Client: The target is a Rieske domain-containing protein from Actinomycetes.

Target sequence: MEVRVGSVEDVRRDGCRTVDVNGRRVGVISVGEEFYAISDRCPHMGASMCAGSLSGTLVAAGPHEYVYGKAGRVIRCPWHGWEFDIESGRSLLEPKRVGLKTYRVTQQDGEVVLHV

Starting nanobody, with both chains numbered sequentially: EVQLLESGGGLVQPGGSLRLSCAASGFRFRFFATSWVRQAPGKGPEWVSGISGDGMGTYYADSVKGRFTISRDNSKNTLYLQMNSLRAEDTAVYYCAKPDFSKDGVEFDYRGQGTLVTVSS

A model of the two together, with the target as the first chain:
Amino acid sequence: MEVRVGSVEDVRRDGCRTVDVNGRRVGVISVGEEFYAISDRCPHMGASMCAGSLSGTLVAAGPHEYVYGKAGRVIRCPWHGWEFDIESGRSLLEPKRVGLKTYRVTQQDGEVVLHV
Amino acid sequence: EVQLLESGGGLVQPGGSLRLSCAASGFRFRFFATSWVRQAPGKGPEWVSGISGDGMGTYYADSVKGRFTISRDNSKNTLYLQMNSLRAEDTAVYYCAKPDFSKDGVEFDYRGQGTLVTVSS
Repeated sequence: MEVRVGSVEDVRRDGCRTVDVNGRRVGVISVGEEFYAISDRCPHMGASMCAGSLSGTLVAAGPHEYVYGKAGRVIRCPWHGWEFDIESGRSLLEPKRVGLKTYRVTQQDGEVVLHV
Repeated sequence: EVQLLESGGGLVQPGGSLRLSCAASGFRFRFFATSWVRQAPGKGPEWVSGISGDGMGTYYADSVKGRFTISRDNSKNTLYLQMNSLRAEDTAVYYCAKPDFSKDGVEFDYRGQGTLVTVSS
């Protein structure tokens, strides 16, 4: 099933859009020119993940060199700060136990399309 | 549409301080991480500092750690860089930017003209 989320420009401006699919909230996240989709419901207390923010950290790669490890690709829950990798959906602290369901997202004719 | 407007640069003596500002518009500022990047004359861009969308994660290049402090005010859509103990090597045009993490590594999305900081006796 395909769900149209919005134009590429609007989704990039918003950063994260919540889409309701048969009573389930899905958050569609913009990072650079890429889009990702995760469950919008934080497993802890059910907060909207789109109400959170992007974060991450730099890691040193060598002398005078820094690599953005997960910077800008980690989403934080707004209530208790649980962090998840936006690509895999896995929690940063408890990746084997806790995660968000992920969904496929494509771009079609200037629109962002969620596949469920 | 997306605009990042830097200000606060100027001429300062070594050991002095400056506070840079970046006014953001055209996007949901509080959701995105942002960074300061500088470019010295004749050199390529150098990442200086980054901050998470909620302001809780701050990151610094080794060359500025302990001297510079990044912050943001999401109610005003503004990013800041407090620069203390300035050195001649800090002379550069400073830009605020959104990090772009693609499969080709890290790029920075610049939208403004930058603000010139000159540290000279």

Consultant: The structures are computed, so every effect on binding is a prediction rather than a measurement.

Client: What does M56R+F101A do to the nanobody?

Consultant: Predicted binding is greatly improved, and this design becomes the reference. The start has no reliable pose, but now A101 in CDR3 nestles against target V31 and E34, and its backbone hydrogen-bonds to target R73. R56 in CDR2 only grazes target R76, P78 and W79. Alanine may fit where a phenyl ring is crowded, although neither mutation is tested alone.

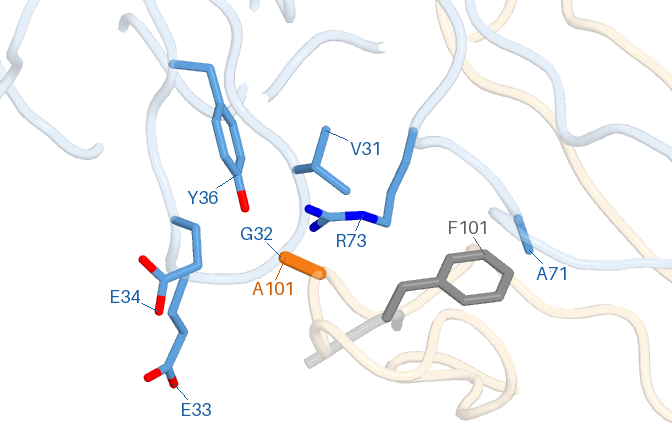
F101A is shown near target V31, E34 and R73, with the old side chain gray, the new one orange and target residues blue. Dashes in these pictures mark polar contacts in a single prediction; the description keeps to bonds found in a majority of the models.

Client: How does G26T+Y59W compare with that reference?

Consultant: It reduces predicted binding, so neither mutation is kept. Binder position 26 in CDR1 just brushes target R13 either way. In CDR2, Y59 hydrogen-bonds to the backbone of target G56 and lies against G56, T57, L58 and Y68. Tryptophan keeps most of that packing but loses T57 and the hydrogen bond, suggesting that the tyrosine hydroxyl matters.

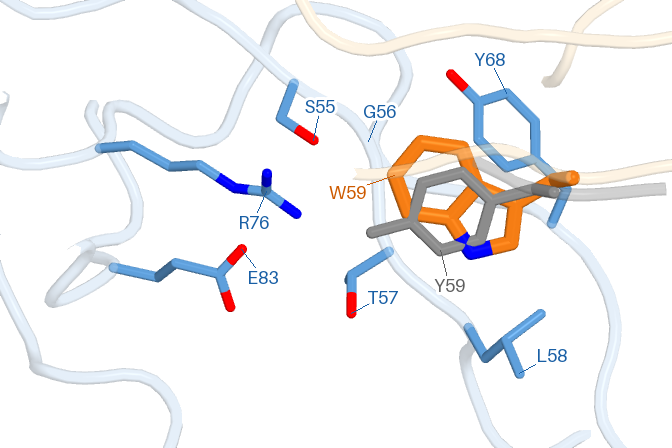
Y59W is shown beside target G56, T57, L58 and Y68.

Client: What about F31Y+G53A?

Consultant: Predicted binding is sharply reduced, with no dependable pose. In the reference, F31 in CDR1 sits among target G15, C16, I29, G52, S53, L54 and I75. Both F31 and the binder's G53, in CDR2, form backbone hydrogen bonds with the backbone of target L54. Such a close fit may leave little room for an added hydroxyl or methyl group.

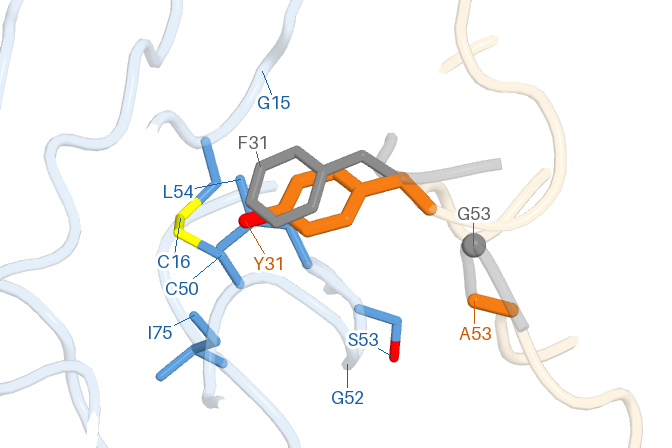
F31Y+G53A is shown with target C16, S53, L54 and I75.

Client: And R28D+D54L?

Consultant: This greatly reduces predicted binding, and the placement becomes uncertain. R28 in CDR1 normally hydrogen-bonds to the target backbone at R13, D14 and C50, while D54 in CDR2 forms a salt bridge with target R76. An aspartate side chain cannot donate hydrogen bonds as arginine does, and leucine cannot pair with a charge, so either could be responsible.

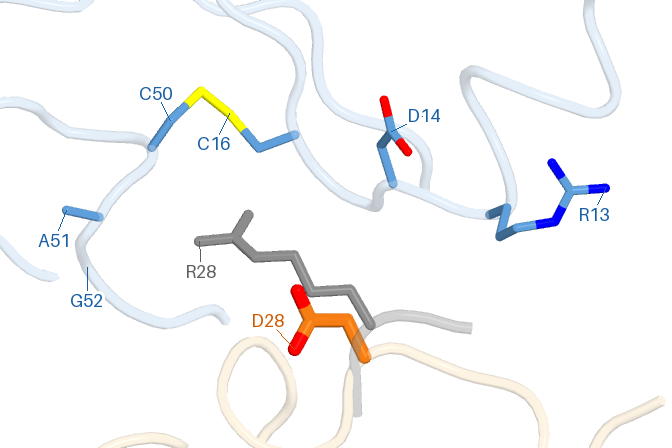
R28D is shown near target R13, D14 and C50.

Client: What happens with D54E+A101M+D109L?

Consultant: Predicted binding is much reduced, and no convincing pose emerges. Glutamate keeps the charge that faces target R76 but lengthens its reach. Methionine adds bulk where A101 meets target V31 and E34, and leucine replaces a CDR3 aspartate that only skims target G32. Crowding is plausible, but the effects cannot be separated.

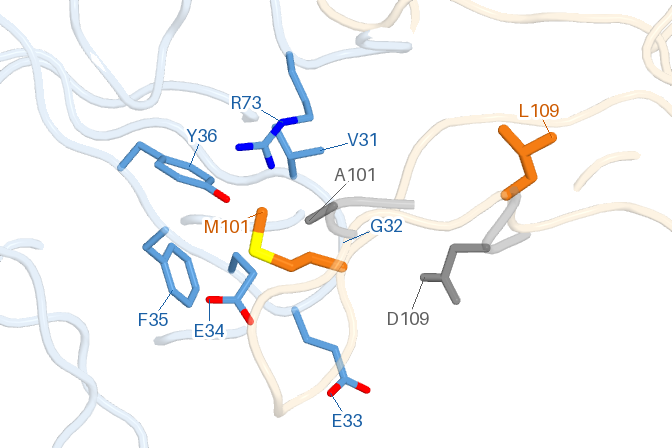
A101M+D109L is laid onto the reference pose near target V31, G32 and E34.

Client: How does Y59L+F108H fare?

Consultant: Predicted binding is strongly reduced, without a trustworthy pose. Leucine lacks both the ring that Y59 lays against target L58 and Y68 and its hydroxyl. Histidine puts a smaller, more polar ring where F108 in CDR3 meets target A71. Either may weaken the packing.

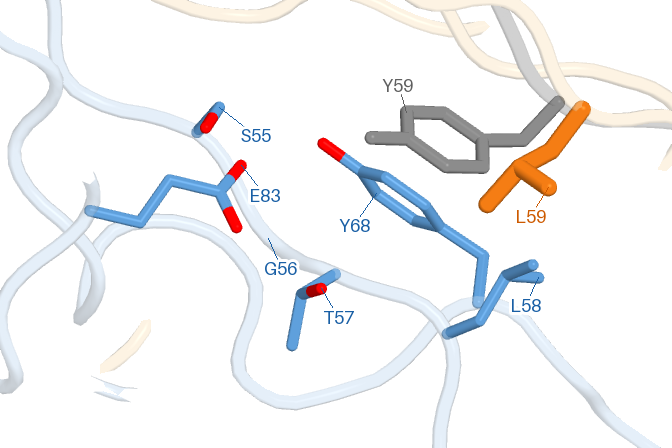
Y59L is shown alongside target G56, L58 and Y68.

Client: What comes of F31Q+Y59I+A101F?

Consultant: Predicted binding is greatly reduced, and the binder cannot be placed with confidence. Glutamine brings a polar amide to the largely nonpolar site around target I29, L54 and I75. Isoleucine offers no side-chain hydrogen bond to target G56, and phenylalanine restores the starting bulk near target V31. Any of these could contribute.

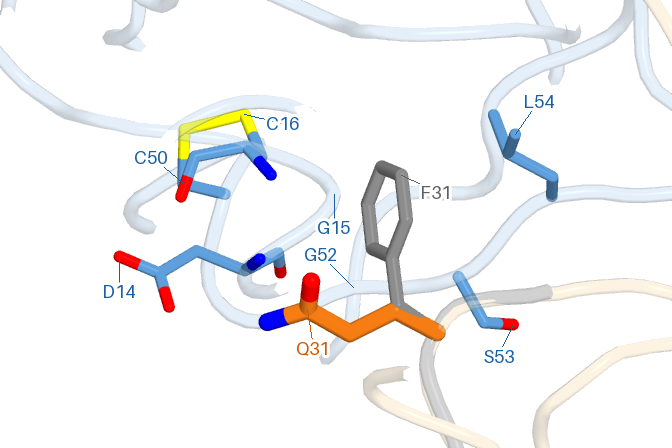
F31Q is laid onto the reference pose among target G15, C16 and L54.

Client: What does P99G+S102G do?

Consultant: It improves predicted binding and becomes the reference. In CDR3, G99 gives up proline's contacts with target A71 and G72, while position 102 trades a faint touch on target R73 for faint ones on Y68 and A71. The gains are nearby: binder K98 hydrogen-bonds to the backbone of target R12, and binder D100 rests against and hydrogen-bonds to target Y68. Glycine's flexibility may let the loop resettle, although binder F32, A33 and Y59 lose contact with target L54, S55 and T57, respectively.

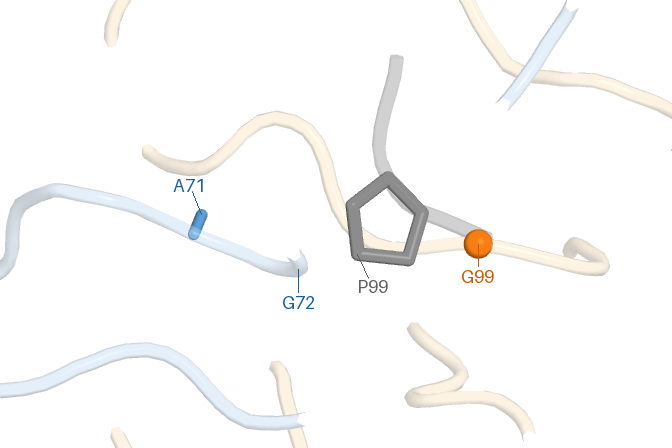
P99G is shown next to target A71 and G72.

Client: From there, what about D100Y+G102S+V106H?

Consultant: Predicted binding is reduced, so the reference stands. Y100 leans on target A71 in place of aspartate's hydrogen bond to Y68, and neither S102 nor H106 in CDR3 holds a steady contact. Binder D54 and Y59 gain packing against target R76 and T57, but binder K98 loses its bond to target R12. The lost hydrogen bonds may outweigh the gains in this loop.

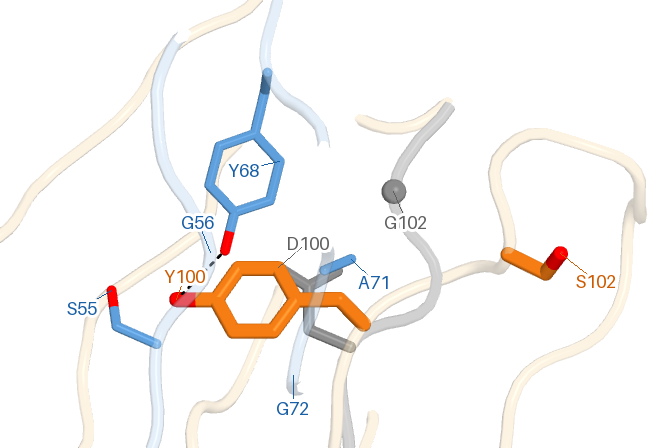
D100Y+G102S is shown near target Y68, A71 and G72.

Client: And just D100Y+G102S?

Consultant: This also reduces predicted binding. Y100 now lies against target V31 and G32, while S102 has no lasting contact. The bonds to target Y68 and R12 disappear, though binder F32 and A33 regain their packing. V106H is therefore not needed for the decline.

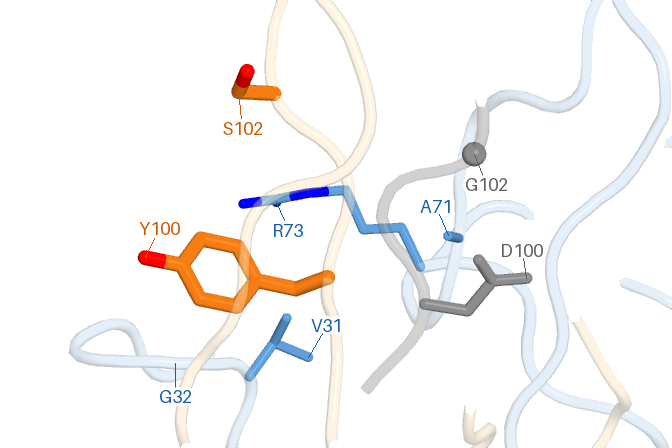
D100Y+G102S is shown near target V31 and G32, with the old binder laid onto the new pose.

Client: What about G102S+V106H?

Consultant: Again, predicted binding is reduced. Neither new side chain engages the target steadily, yet binder D100 loses target Y68 and binder K98 loses target R12. G102S is common to these three designs, which suggests that glycine supports a useful loop shape, though the mutation is never made alone.

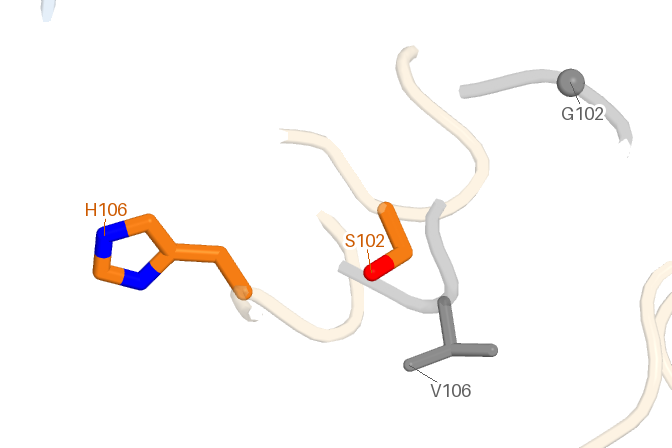
G102S+V106H is shown with the old binder laid onto the new pose and no target residue close enough to draw.

Client: How does F32Y+D100F do?

Consultant: Predicted binding is greatly reduced. Y32 in CDR1 keeps target G15, adds L54 and hydrogen-bonds to the S30 backbone, while F100 exchanges target Y68 for A71. Meanwhile, binder F27 slips from target R13, and binder R28 and K98 lose their bonds to target D14 and R12. A new hydrogen bond apparently cannot make up for disturbing that stretch.

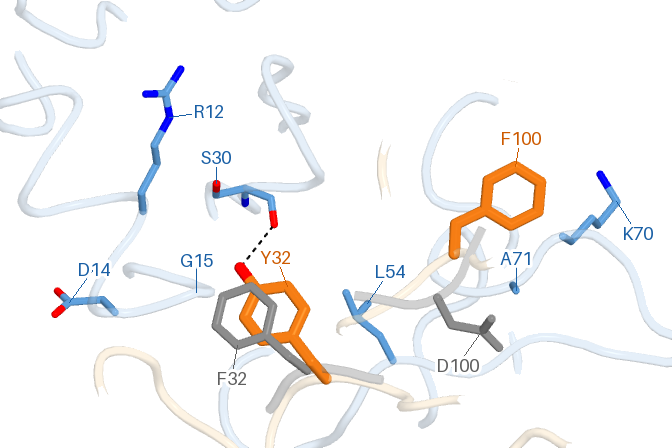
F32Y+D100F is shown with target G15, S30, L54 and A71.

Client: What is the effect of S52Y+Y59Q?

Consultant: It sharply reduces predicted binding. Y52 in CDR2 reaches target G56 as well as S55, but Q59 loses the bond to target G56 and the packing on L58, scarcely reaching Y68. Framework residue W47 also loses target Y68, and binder G53 and D54 lose their backbone bonds to target L54 and S53. Binder R56 ends up near the like-charged target R76. The larger residue at 52 may wedge CDR2 away just as its hold at 59 weakens.

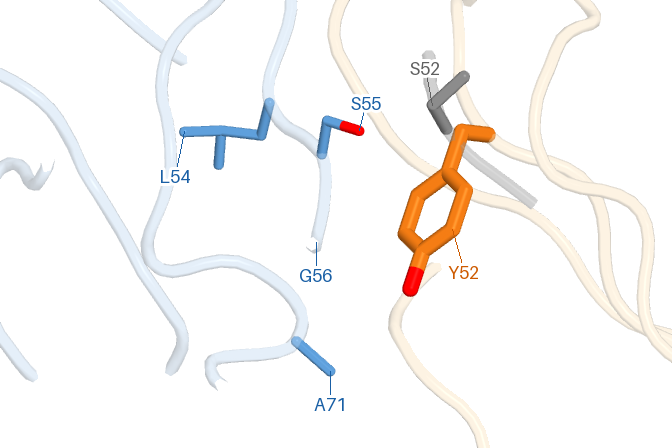
S52Y is shown beside target L54, S55 and G56.

Client: And T34M+D100A+F108Y?

Consultant: Predicted binding is reduced. Binder positions 34 and 108 have no stable target contact before or after. A100 cannot keep aspartate's hydrogen bond to target Y68, and binder K98 lets go of target R12. Binder K103 gains a contact with target V67, and binder D109 a bond to the target G32 backbone, seemingly too little to compensate.

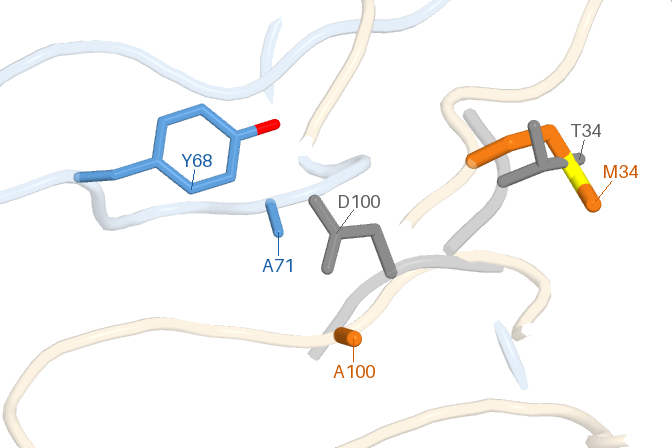
T34M+D100A is shown with target Y68 and A71.

Client: What does G99P+D100Y+V106H give?

Consultant: Predicted binding is improved, making this the reference. P99 regains target G72, Y100 rests on target G32 and E33 instead of Y68, and H106 has no steady contact. Binder F32, A33 and D54 gain packing on target L54, S55 and R76, while binder K98 loses target R12 and binder D109 loses target G32. The earlier D100Y+G102S+V106H design differs only in having G99 and S102, so tyrosine's value may depend on the loop around it.

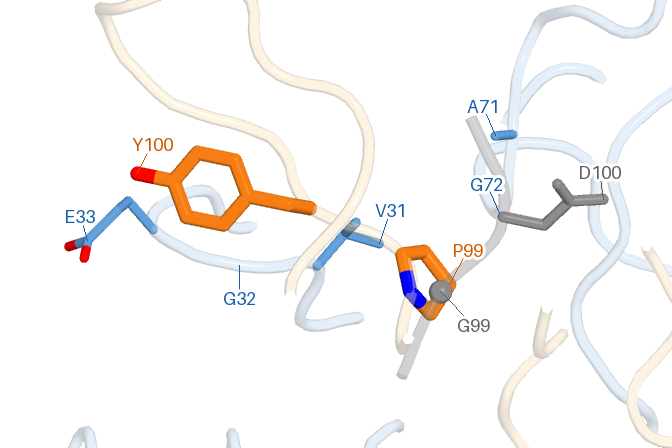
G99P+D100Y is shown near target G32, E33 and G72, with the old binder laid onto the new pose.

Client: How about F27M+Y59R?

Consultant: Predicted binding is strongly reduced, and neither mutation is kept. Binder position 27 in CDR1 only grazes target R13 either way. R59 retains target Y68 but loses T57, L58 and the G56 hydrogen bond, making it the likelier cause. Binder D54 also loses packing on target R76, although binder R56 gains a bond to the target P78 backbone.

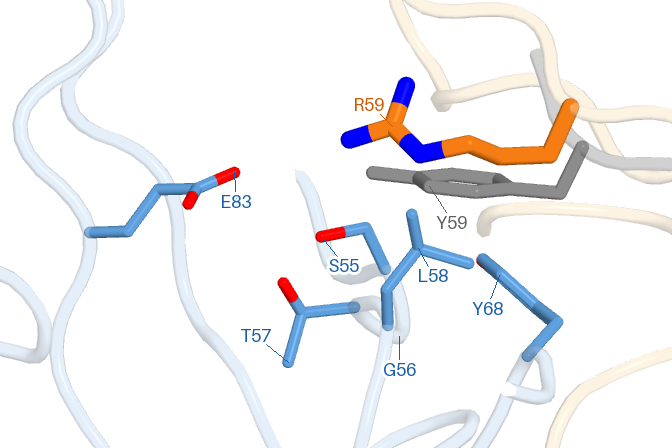
Y59R is shown near target G56, T57, L58 and Y68.

Client: Which design comes out best overall?

Consultant: The one carrying M56R+D100Y+F101A+S102G+V106H, whose modelled interface is confident and whose predicted binding is greatly improved over the start.

Its sequence: EVQLLESGGGLVQPGGSLRLSCAASGFRFRFFATSWVRQAPGKGPEWVSGISGDGRGTYYADSVKGRFTISRDNSKNTLYLQMNSLRAEDTAVYYCAKPYAGKDGHEFDYRGQGTLVTVSS

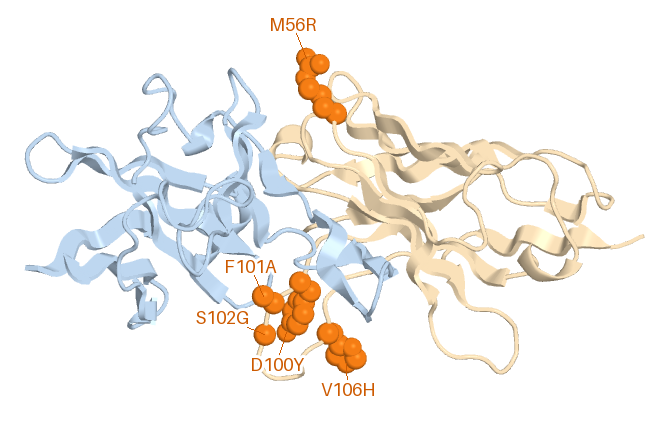
The whole complex is shown with the target pale blue, the binder pale orange and side chains that differ from the start as orange spheres.

Client: What does this target want from a binder?

Consultant: The predictions favor a close fit to its exposed backbone, supported by aromatic packing. In CDR1, that means arginine at 28 to bond with the target backbone at D14 and C50, and phenylalanine at 31 among target I29, L54 and I75. In CDR2, they favor small residues at 52 and 53, aspartate at 54 opposite target R76, and tyrosine at 59 for target G56, L58 and Y68. In CDR3, they favor P99, Y100, a small A101 and G102 in combination.

They argue against replacing Y59, adding polarity at 31, reversing the charge at 28, or adding bulk at 52, 53 or 101, though each warning rests on combined mutations.